Mutations in a nanobody modelled against an excisionase-family protein

The target was a DNA binding domain-containing protein of the excisionase family, from Actinomycetes.

Target sequence: MDVPDLPTVLDLPAAATLLGIGRTKAYELVRDDAWPTPIIRLGKLIKVPTRPLLDLLEGRVGPAA

Starting nanobody, numbered sequentially along the chain: QWQLVESGGGLVQAGGSLRLSCTASGFTSRIVREGWYRQTAGNEREWVAFIIPGIGTRYADSVKGRFTISRDNAKNTVYLQMNSLKPEDTAVYYCATGTLRSVYSGDISYYWGQGTPVTVSS

Structure prediction before any mutation:
């Protein structure tokens, strides 16, 4: 996994690339409230925290619910 | 109250097959990942295969082409079909479900089944 140079947050297209999906699919998932990780909405901007996305892809164990 | 109920493990000869099942119930947050990990003696638990709903499936390199993960939405059950089993596949297999309460706050929470031993004899 090519992790070392990723910023702390990603824009949605960069997050989509990491998940192996297209931009259209990524925007659909956000629109439909089906995106699989936390996001930050700053006005019109959608930012995707990198660590939860990598944890999802690698299956890292997080805090108990 | 949530539950993850696993079944399907056991002892099998090399080259054989097993099918693991994991039935989820009682989760109130959205499921964003479901699949299996395994743990061998003296090693850390490692992911094997998982589904990210709406996106796709992923497999560890060591099981690609031999294992298949699938879901029966009507039964809320995830299956791991394990074919062409090798002694190296011997492990305790854990069903794991990741949930997300809100995309705008919180982290993904992971929930684990009890573990299902699988032994592949040579």
């Amino acid at each position: 996994m090519d992790v070392p140079d990723l910023p702390t947050v990603l824009d949605l297209p960069a997050a989509a690339t990491l998940l192996g999906i297209g931009r259209t699919k990524a925007y659909e998932l956000v629109r439909d409230d089906a995106w699989p990780t936390p996001i930050i909405r700053l006005g019109k901007l959608i930012k995707v925290p990198t660590r939860p996305l990598l944890d999802l892809l690698e299956g890292r164990v997080g805090p108990a619910a | 109250q949530w539950q993850l109920v696993e079944s399907g493990g056991g002892l099998v000869q090399a080259g054989g097959s097993l099918r693991l099942s994991c039935t989820a119930s009682g989760f109130t947050s959205r499921i964003v990942r479901e699949g299996w990990y395994r743990q061998t003696a003296g090693n850390e638990r490692e992911w094997v295969a998982f589904i990210i709903p709406g996106i796709g499936t992923r497999y560890a390199d060591s099981v690609k082409g031999r294992f298949t993960i699938s879901r029966d939405n009507a039964k809320n059950t995830v299956y791991l079909q394990m074919n062409s089993l090798k002694p190296e596949d011997t492990a305790v297999y854990y069903c794991a479900t990741g949930t997300l309460r809100s995309v705008y706050s919180g982290d993904i929470s992971y929930y684990w089944g009890q573990g299902t031993p699988v032994t592949v004899s040579s």

All structures and binding effects were computed from modelled interfaces, and none was measured.

1. The first mutant combined F50W, R58I and V103L. In the binder's CDR2, F50 and R58 lay against target L57, with R58 also hydrogen-bonded to its backbone, while V103 in CDR3 paired backbones with target I39. Incorporating these mutations was predicted to reduce affinity greatly relative to the starting design. The mutant could not be placed reliably on the target, and the effects of the three changes could not be separated.

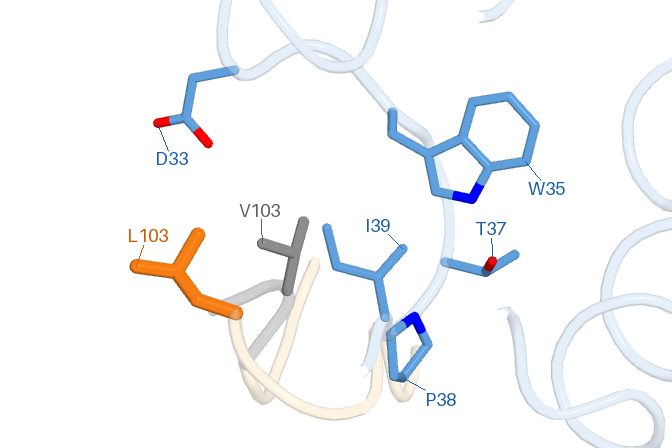
V103L, overlaid on the earlier pose near target W35, P38 and I39, with the old side chain gray, the new one orange and target residues blue. These views use one predicted model apiece and draw its polar contacts as dashes; the text counts only contacts that most of the models share.

2. V32W, R58M and Y111M were made together. Binder V32 in CDR1 had touched target P36, R58 had bonded to target L57, and Y111 in CDR3 had no lasting contact. The changes hurt predicted binding badly, and no dependable complex emerged. Methionine could not donate arginine's hydrogen bond, and tryptophan may have been too bulky beside the proline, but neither was tested alone.

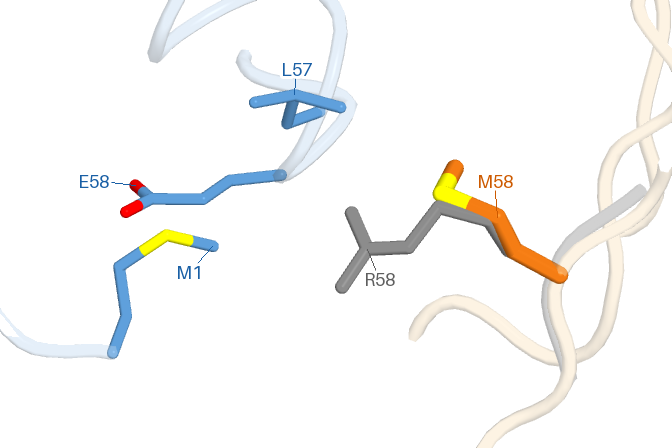
R58M, overlaid on the earlier pose beside target L57 and E58.

3. This mutant carried F50V, D107K and Y110R. The binder's F50 and Y110 rings had rested on target L57 and V61, respectively, while D107 in CDR3 grazed target P38. Adding the mutations was expected to make binding much weaker. The binding orientation became uncertain, possibly because two aromatic contacts with aliphatic side chains were given up at once.

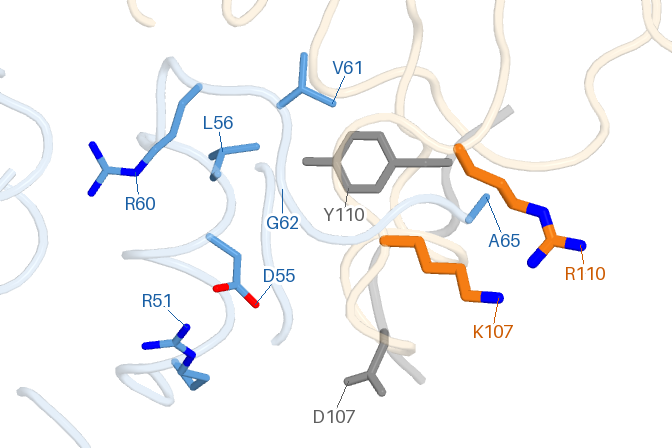
Y110R and D107K, with target R51, D55, R60 and V61.

4. F50N was combined with Y104L and I108M in CDR3. Binder F50 had contacted target L57, Y104 had leaned on target I39, and I108 had brushed target P36, T37 and L56. For this combination, modelled binding got far worse, with no trustworthy interface to inspect. A small polar amide was plausibly a poor partner for target L57, although the CDR3 changes may have contributed.

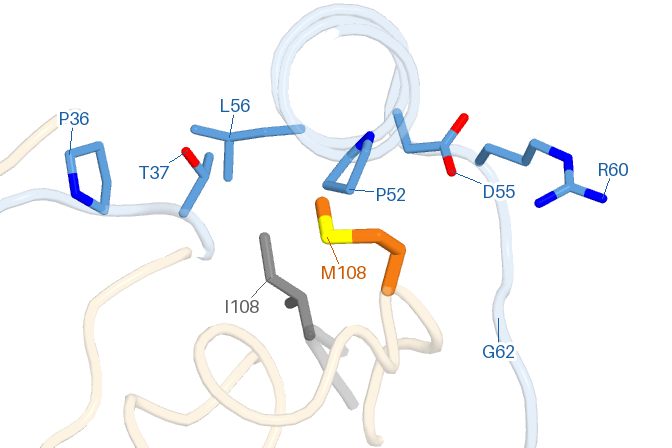
I108M, overlaid on the earlier pose near target P36, T37 and L56.

5. R33L altered a single CDR1 residue, which had lain against target L56 and G59 and hydrogen-bonded to the L56 backbone. With R33L in place, predicted binding fell steeply, and the starting design remained the running best. No well-defined complex was found. Leucine offered nonpolar surface without arginine's reach or hydrogen-bond donors, which suggested that nonpolar contact was insufficient here.

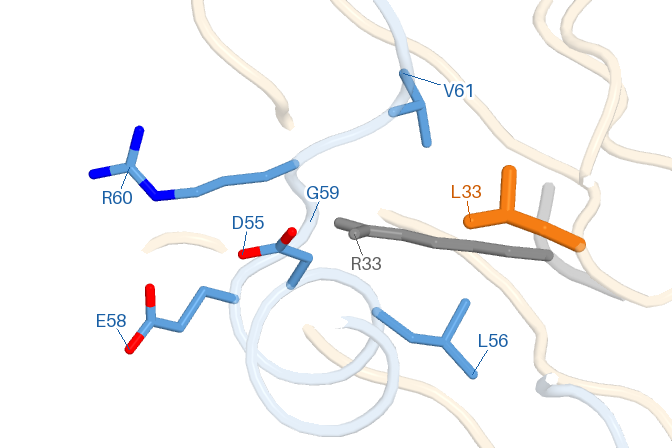
R33L, with target D55, L56, G59 and R60.

6. E34M, Y104E and D107E came next. Binder E34 in CDR1 had no persistent target contact, Y104 touched target I39, and D107 skimmed target P38. Incorporating the three was predicted to boost affinity, and this mutant became the running best. E104 formed a salt bridge with target R41, despite lying near the like charge of target D33. M34 still made no regular contact, and E107 still only skimmed the proline. The salt bridge was the most visible explanation, but an effect of M34 within the nanobody could not be excluded.

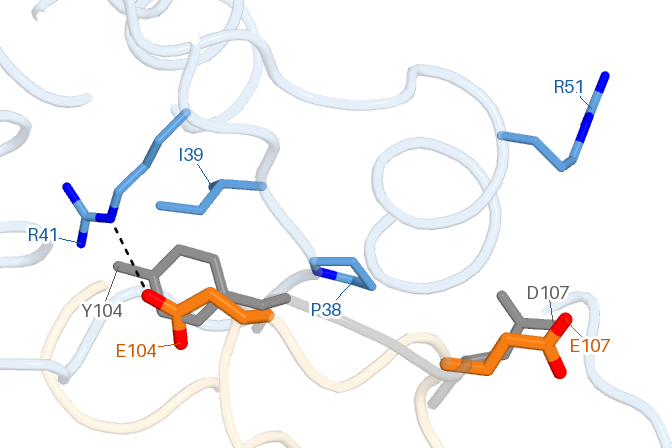
Y104E and D107E, with target P38, I39 and R41.

7. L100R, E104S and Y110D all lay in CDR3. L100 had covered target T37 and P38, E104 had paired with target R41, and Y110 had rested on target V61. The changes severely hurt computed binding and left the nanobody without a reliable placement. Two charges introduced at largely nonpolar contacts, along with removal of the salt bridge, offered several possible causes.

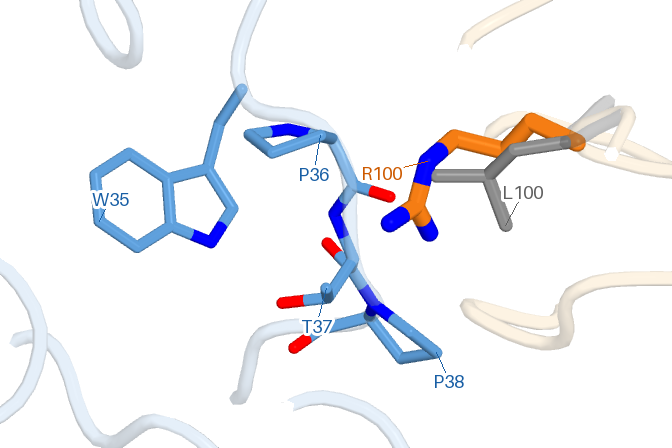
L100R, overlaid on the earlier pose beside target T37 and P38.

8. E104D and E107D shortened two acidic CDR3 side chains, which had respectively paired with target R41 and grazed target P38. They were accompanied by I108R, at a residue that had contacted target T37 and P38. Adding these mutations was expected to make binding weaker. R108 gained a salt bridge to target D55 and a backbone hydrogen bond to target G62, but approached the target's positive R51 and R60. D104 touched target P38 instead of R41, and binder V103 left target I39 for T37 and P52. The loop had apparently shifted, and its new bonds may not have repaid the lost backbone pairing with I39.

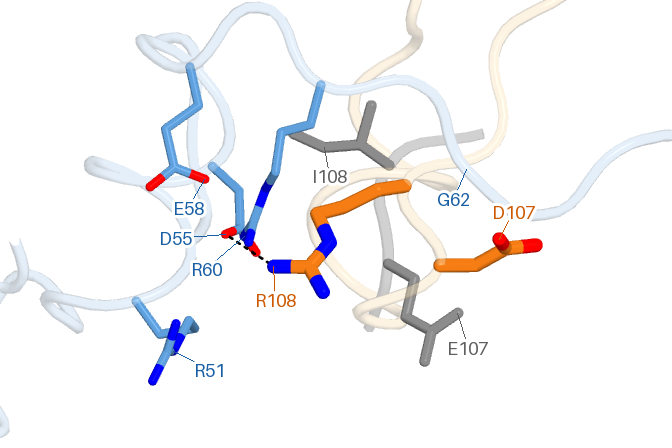
I108R and E107D near target R51, D55, R60 and G62, with the earlier binder overlaid on the new pose.

9. G106V added a branched side chain to a CDR3 glycine that had made only glancing contact with target P38. When it came to this mutation, predicted binding got much worse, and no convincing bound arrangement remained. So slight a contact did not explain the result. The loop may have needed glycine's small size or its unusual backbone freedom.

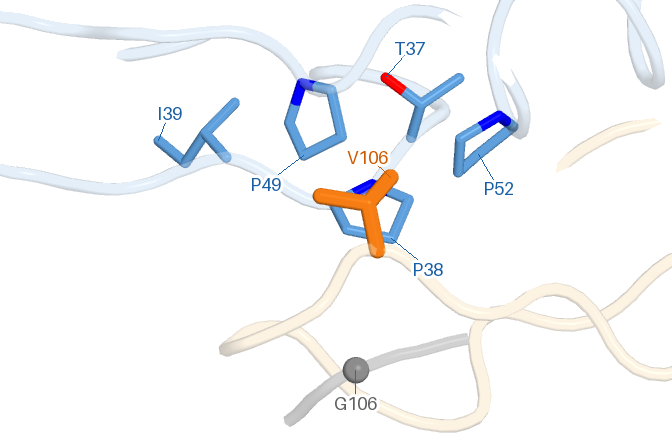
G106V, overlaid on the earlier pose near target T37, P38 and I39.

10. R33Q put a neutral amide in place of the CDR1 arginine, which in the running best lay against target L56 and G59. With R33Q in place, modelled binding fell. Q33 kept the contact with L56 but lost that with G59, while binder F50 picked up target E58. The shorter side chain probably covered less of this stretch of the target.

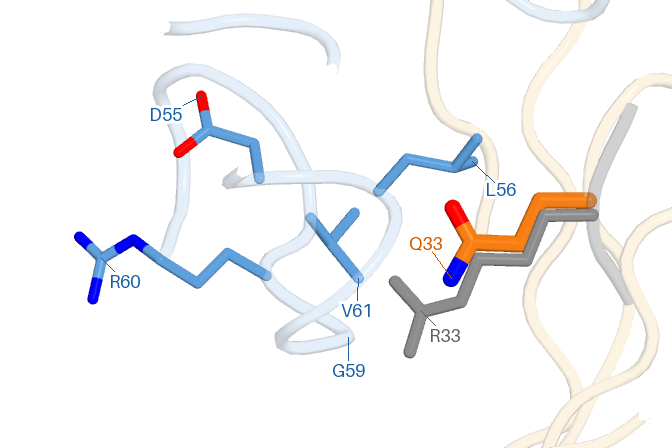
R33Q, with target L56, G59 and R60.

11. I52N and L100N were combined with the reversion E104Y. Binder I52 in CDR2 had sat against target P36 and L56, L100 against target T37 and P38, and E104 opposite target R41. Incorporating the set was predicted to reduce affinity sharply. The complex was too uncertain to interpret, but making two hydrophobic contact residues polar probably added to any cost of losing the salt bridge.

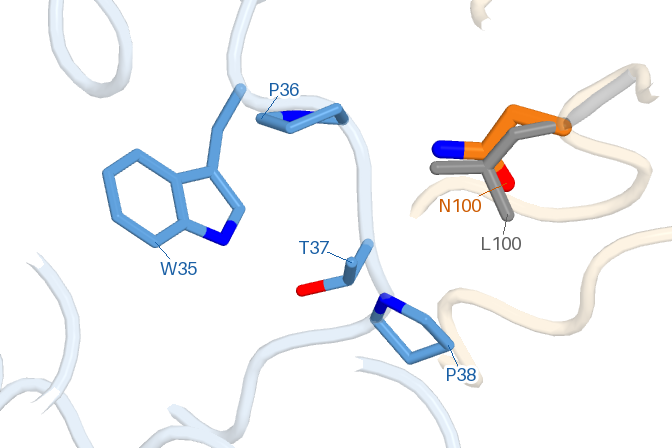
L100N, overlaid on the earlier pose beside target T37 and P38.

12. G54D, I108E and Y110D introduced three carboxylates. Binder G54 in CDR2 had lightly touched target K25, I108 had contacted target T37 and P38, and Y110 had met target V61. The changes hurt predicted binding greatly, and no credible binding mode resulted. Any attraction to target K25 was presumably outweighed by charging two nonpolar contacts or by constraining the glycine position.

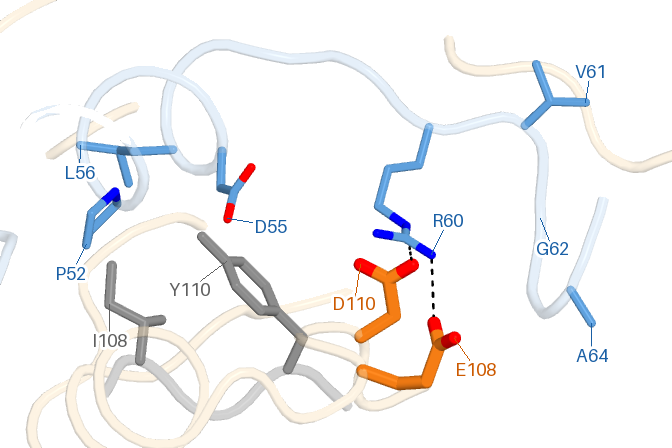
Y110D and I108E, with target D55, L56, R60 and V61.

13. I52M exchanged the branched CDR2 side chain on target P36 and L56 for a longer, more flexible one. Adding it was expected to leave binding about the same, so the running best kept isoleucine. M52 retained target L56, lost P36, and reached L19 and L57. One set of hydrophobic contacts seemed to have been traded for another of similar value.

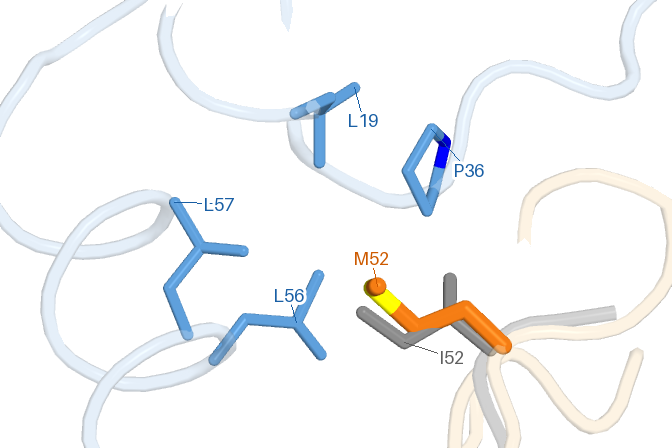
I52M among target L19, P36, L56 and L57.

14. R58I was now made alone, removing the CDR2 arginine that lay along target L57 and bonded to its backbone. In this case, computed binding got far worse, and the mutant had no reliable orientation on the target. The missing hydrogen-bond donor may have contributed, as may a poor fit of the β-branched isoleucine.

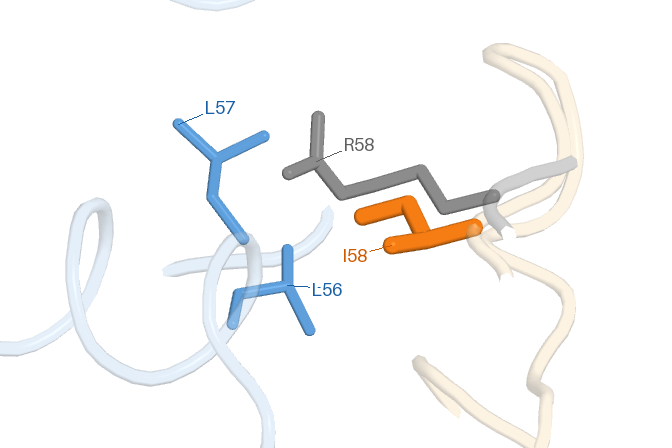
R58I beside target L56 and L57.

15. G98T replaced a glycine near the start of CDR3 that had no sustained contact with the target. With G98T in place, predicted binding rose greatly, and the mutant became the running best. T98 made no sustained contact either. Elsewhere, however, binder R33 gained hydrogen bonds to the backbone of target D55 and R60, and binder Y110 reached target G62. The effect was probably indirect, with threonine steadying the base of the loop and positioning neighbouring side chains.

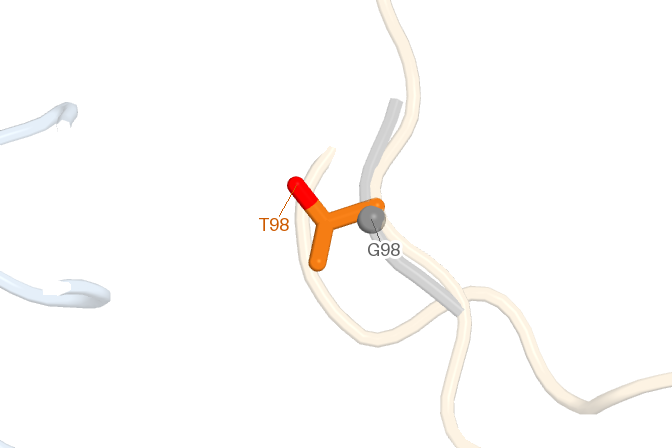
G98T, with no target residue close enough to be drawn.

16. L100R was tested alone on the new running best, where the CDR3 leucine covered target T37 and P38. Incorporating it was predicted to reduce affinity severely. R100 formed a salt bridge with target D33 and hydrogen bonds to the backbone of target D33 and W35. Meanwhile, binder R30 lost its bonds to target A34 and W35, and binder V103 lost contact with W35. The new arginine appeared to compete for a site that R30 already served.

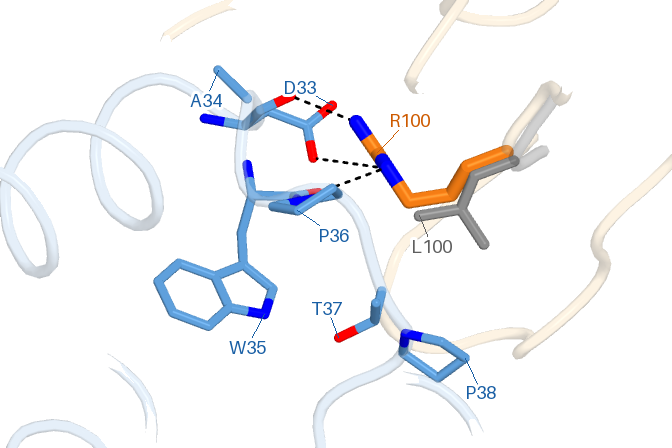
L100R, with target D33, A34, W35, T37 and P38.

17. R33K, R58A and Y110S were combined. Binder R33 had bonded to the backbone of target D55, L56 and R60, R58 to that of target L57, and Y110 had covered target V61 and G62. The changes hurt predicted binding. K33 bonded to the backbone of target L56 and E58, but A58 and S110 made no lasting contacts. Binder R30 and W47 also lost their bonds to target D33 and E58, respectively. Lysine seemed a partial substitute for arginine. Because a complex was still modelled, the R58 hydrogen bond was apparently not indispensable, at least with T98 present.

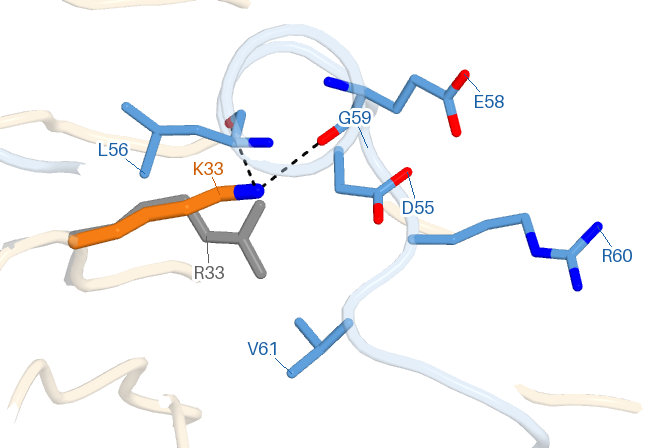
R33K, with target D55, L56, E58 and R60.

18. R30N, R33F and R58A replaced three binder arginines that bonded to target backbone: R30 in CDR1 at D33, A34 and W35, R33 at D55, L56 and R60, and R58 at L57. Adding these mutations was expected to make binding far weaker. No dependable complex remained, probably because hydrogen bonds were withdrawn from both target segments together, although the share of each mutation was unknown.

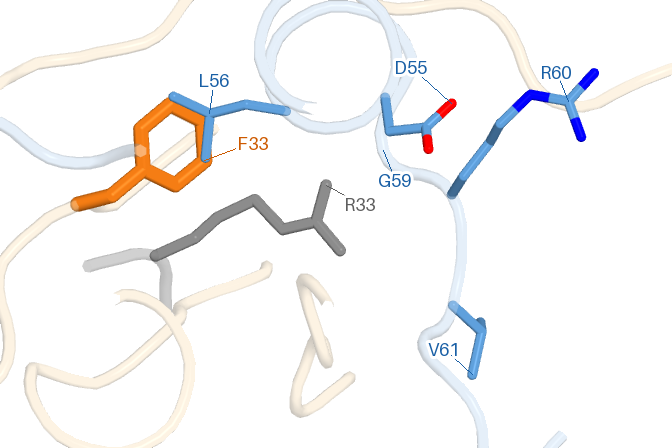
R33F, with target D55, L56, G59 and R60.

The best design overall was mutant 15, which carried E34M, G98T, Y104E and D107E and was predicted to bind far better than the starting nanobody.

Final sequence: QWQLVESGGGLVQAGGSLRLSCTASGFTSRIVRMGWYRQTAGNEREWVAFIIPGIGTRYADSVKGRFTISRDNAKNTVYLQMNSLKPEDTAVYYCATTTLRSVESGEISYYWGQGTPVTVSS

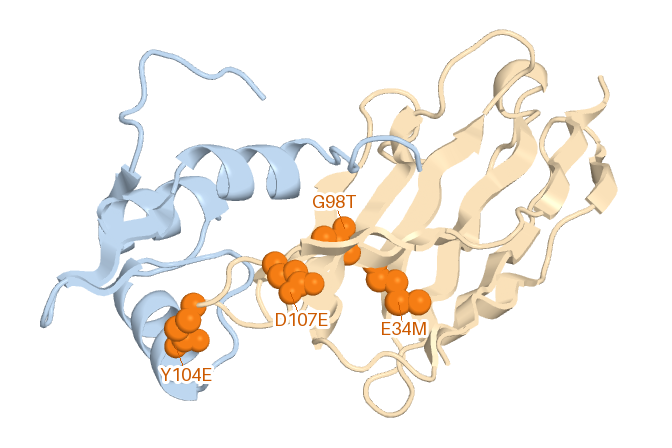
The whole final complex, with the target pale blue, the binder pale orange and the side chains of E34M, G98T, Y104E and D107E as orange spheres.

The predictions favored a binder that offered long hydrogen-bond donors to the target's exposed backbone. Binder R30 served the target loop from D33 to W35, while binder R33 and R58 served the helix end and adjoining loop from D55 to R60. Framework Y37 and W47 added bonds to target G59 and E58, and binder V103 paired backbones with target I39.

Around these bonds, the favored side chains were hydrophobic. The binder's aromatic F50 met target L57, and its Y110 and W112 met target V61. Its aliphatic V32, I52, I55, L100 and I108 covered the target stretch from P36 to P38 and nearby nonpolar residues, with methionine about as good as isoleucine at position 52. Several of these preferences rested only on combined mutations or on the modelled contacts.

Away from the interface, the predictions favored threonine over glycine at binder position 98. M34, E104 and E107 were supported only as a group, and the E104 salt bridge was not among the final complex's steady contacts. The predictions disfavored shortening the backbone-binding arginines, replacing G106 with valine, and putting polar or charged groups at the hydrophobic contacts, even where a new salt bridge formed.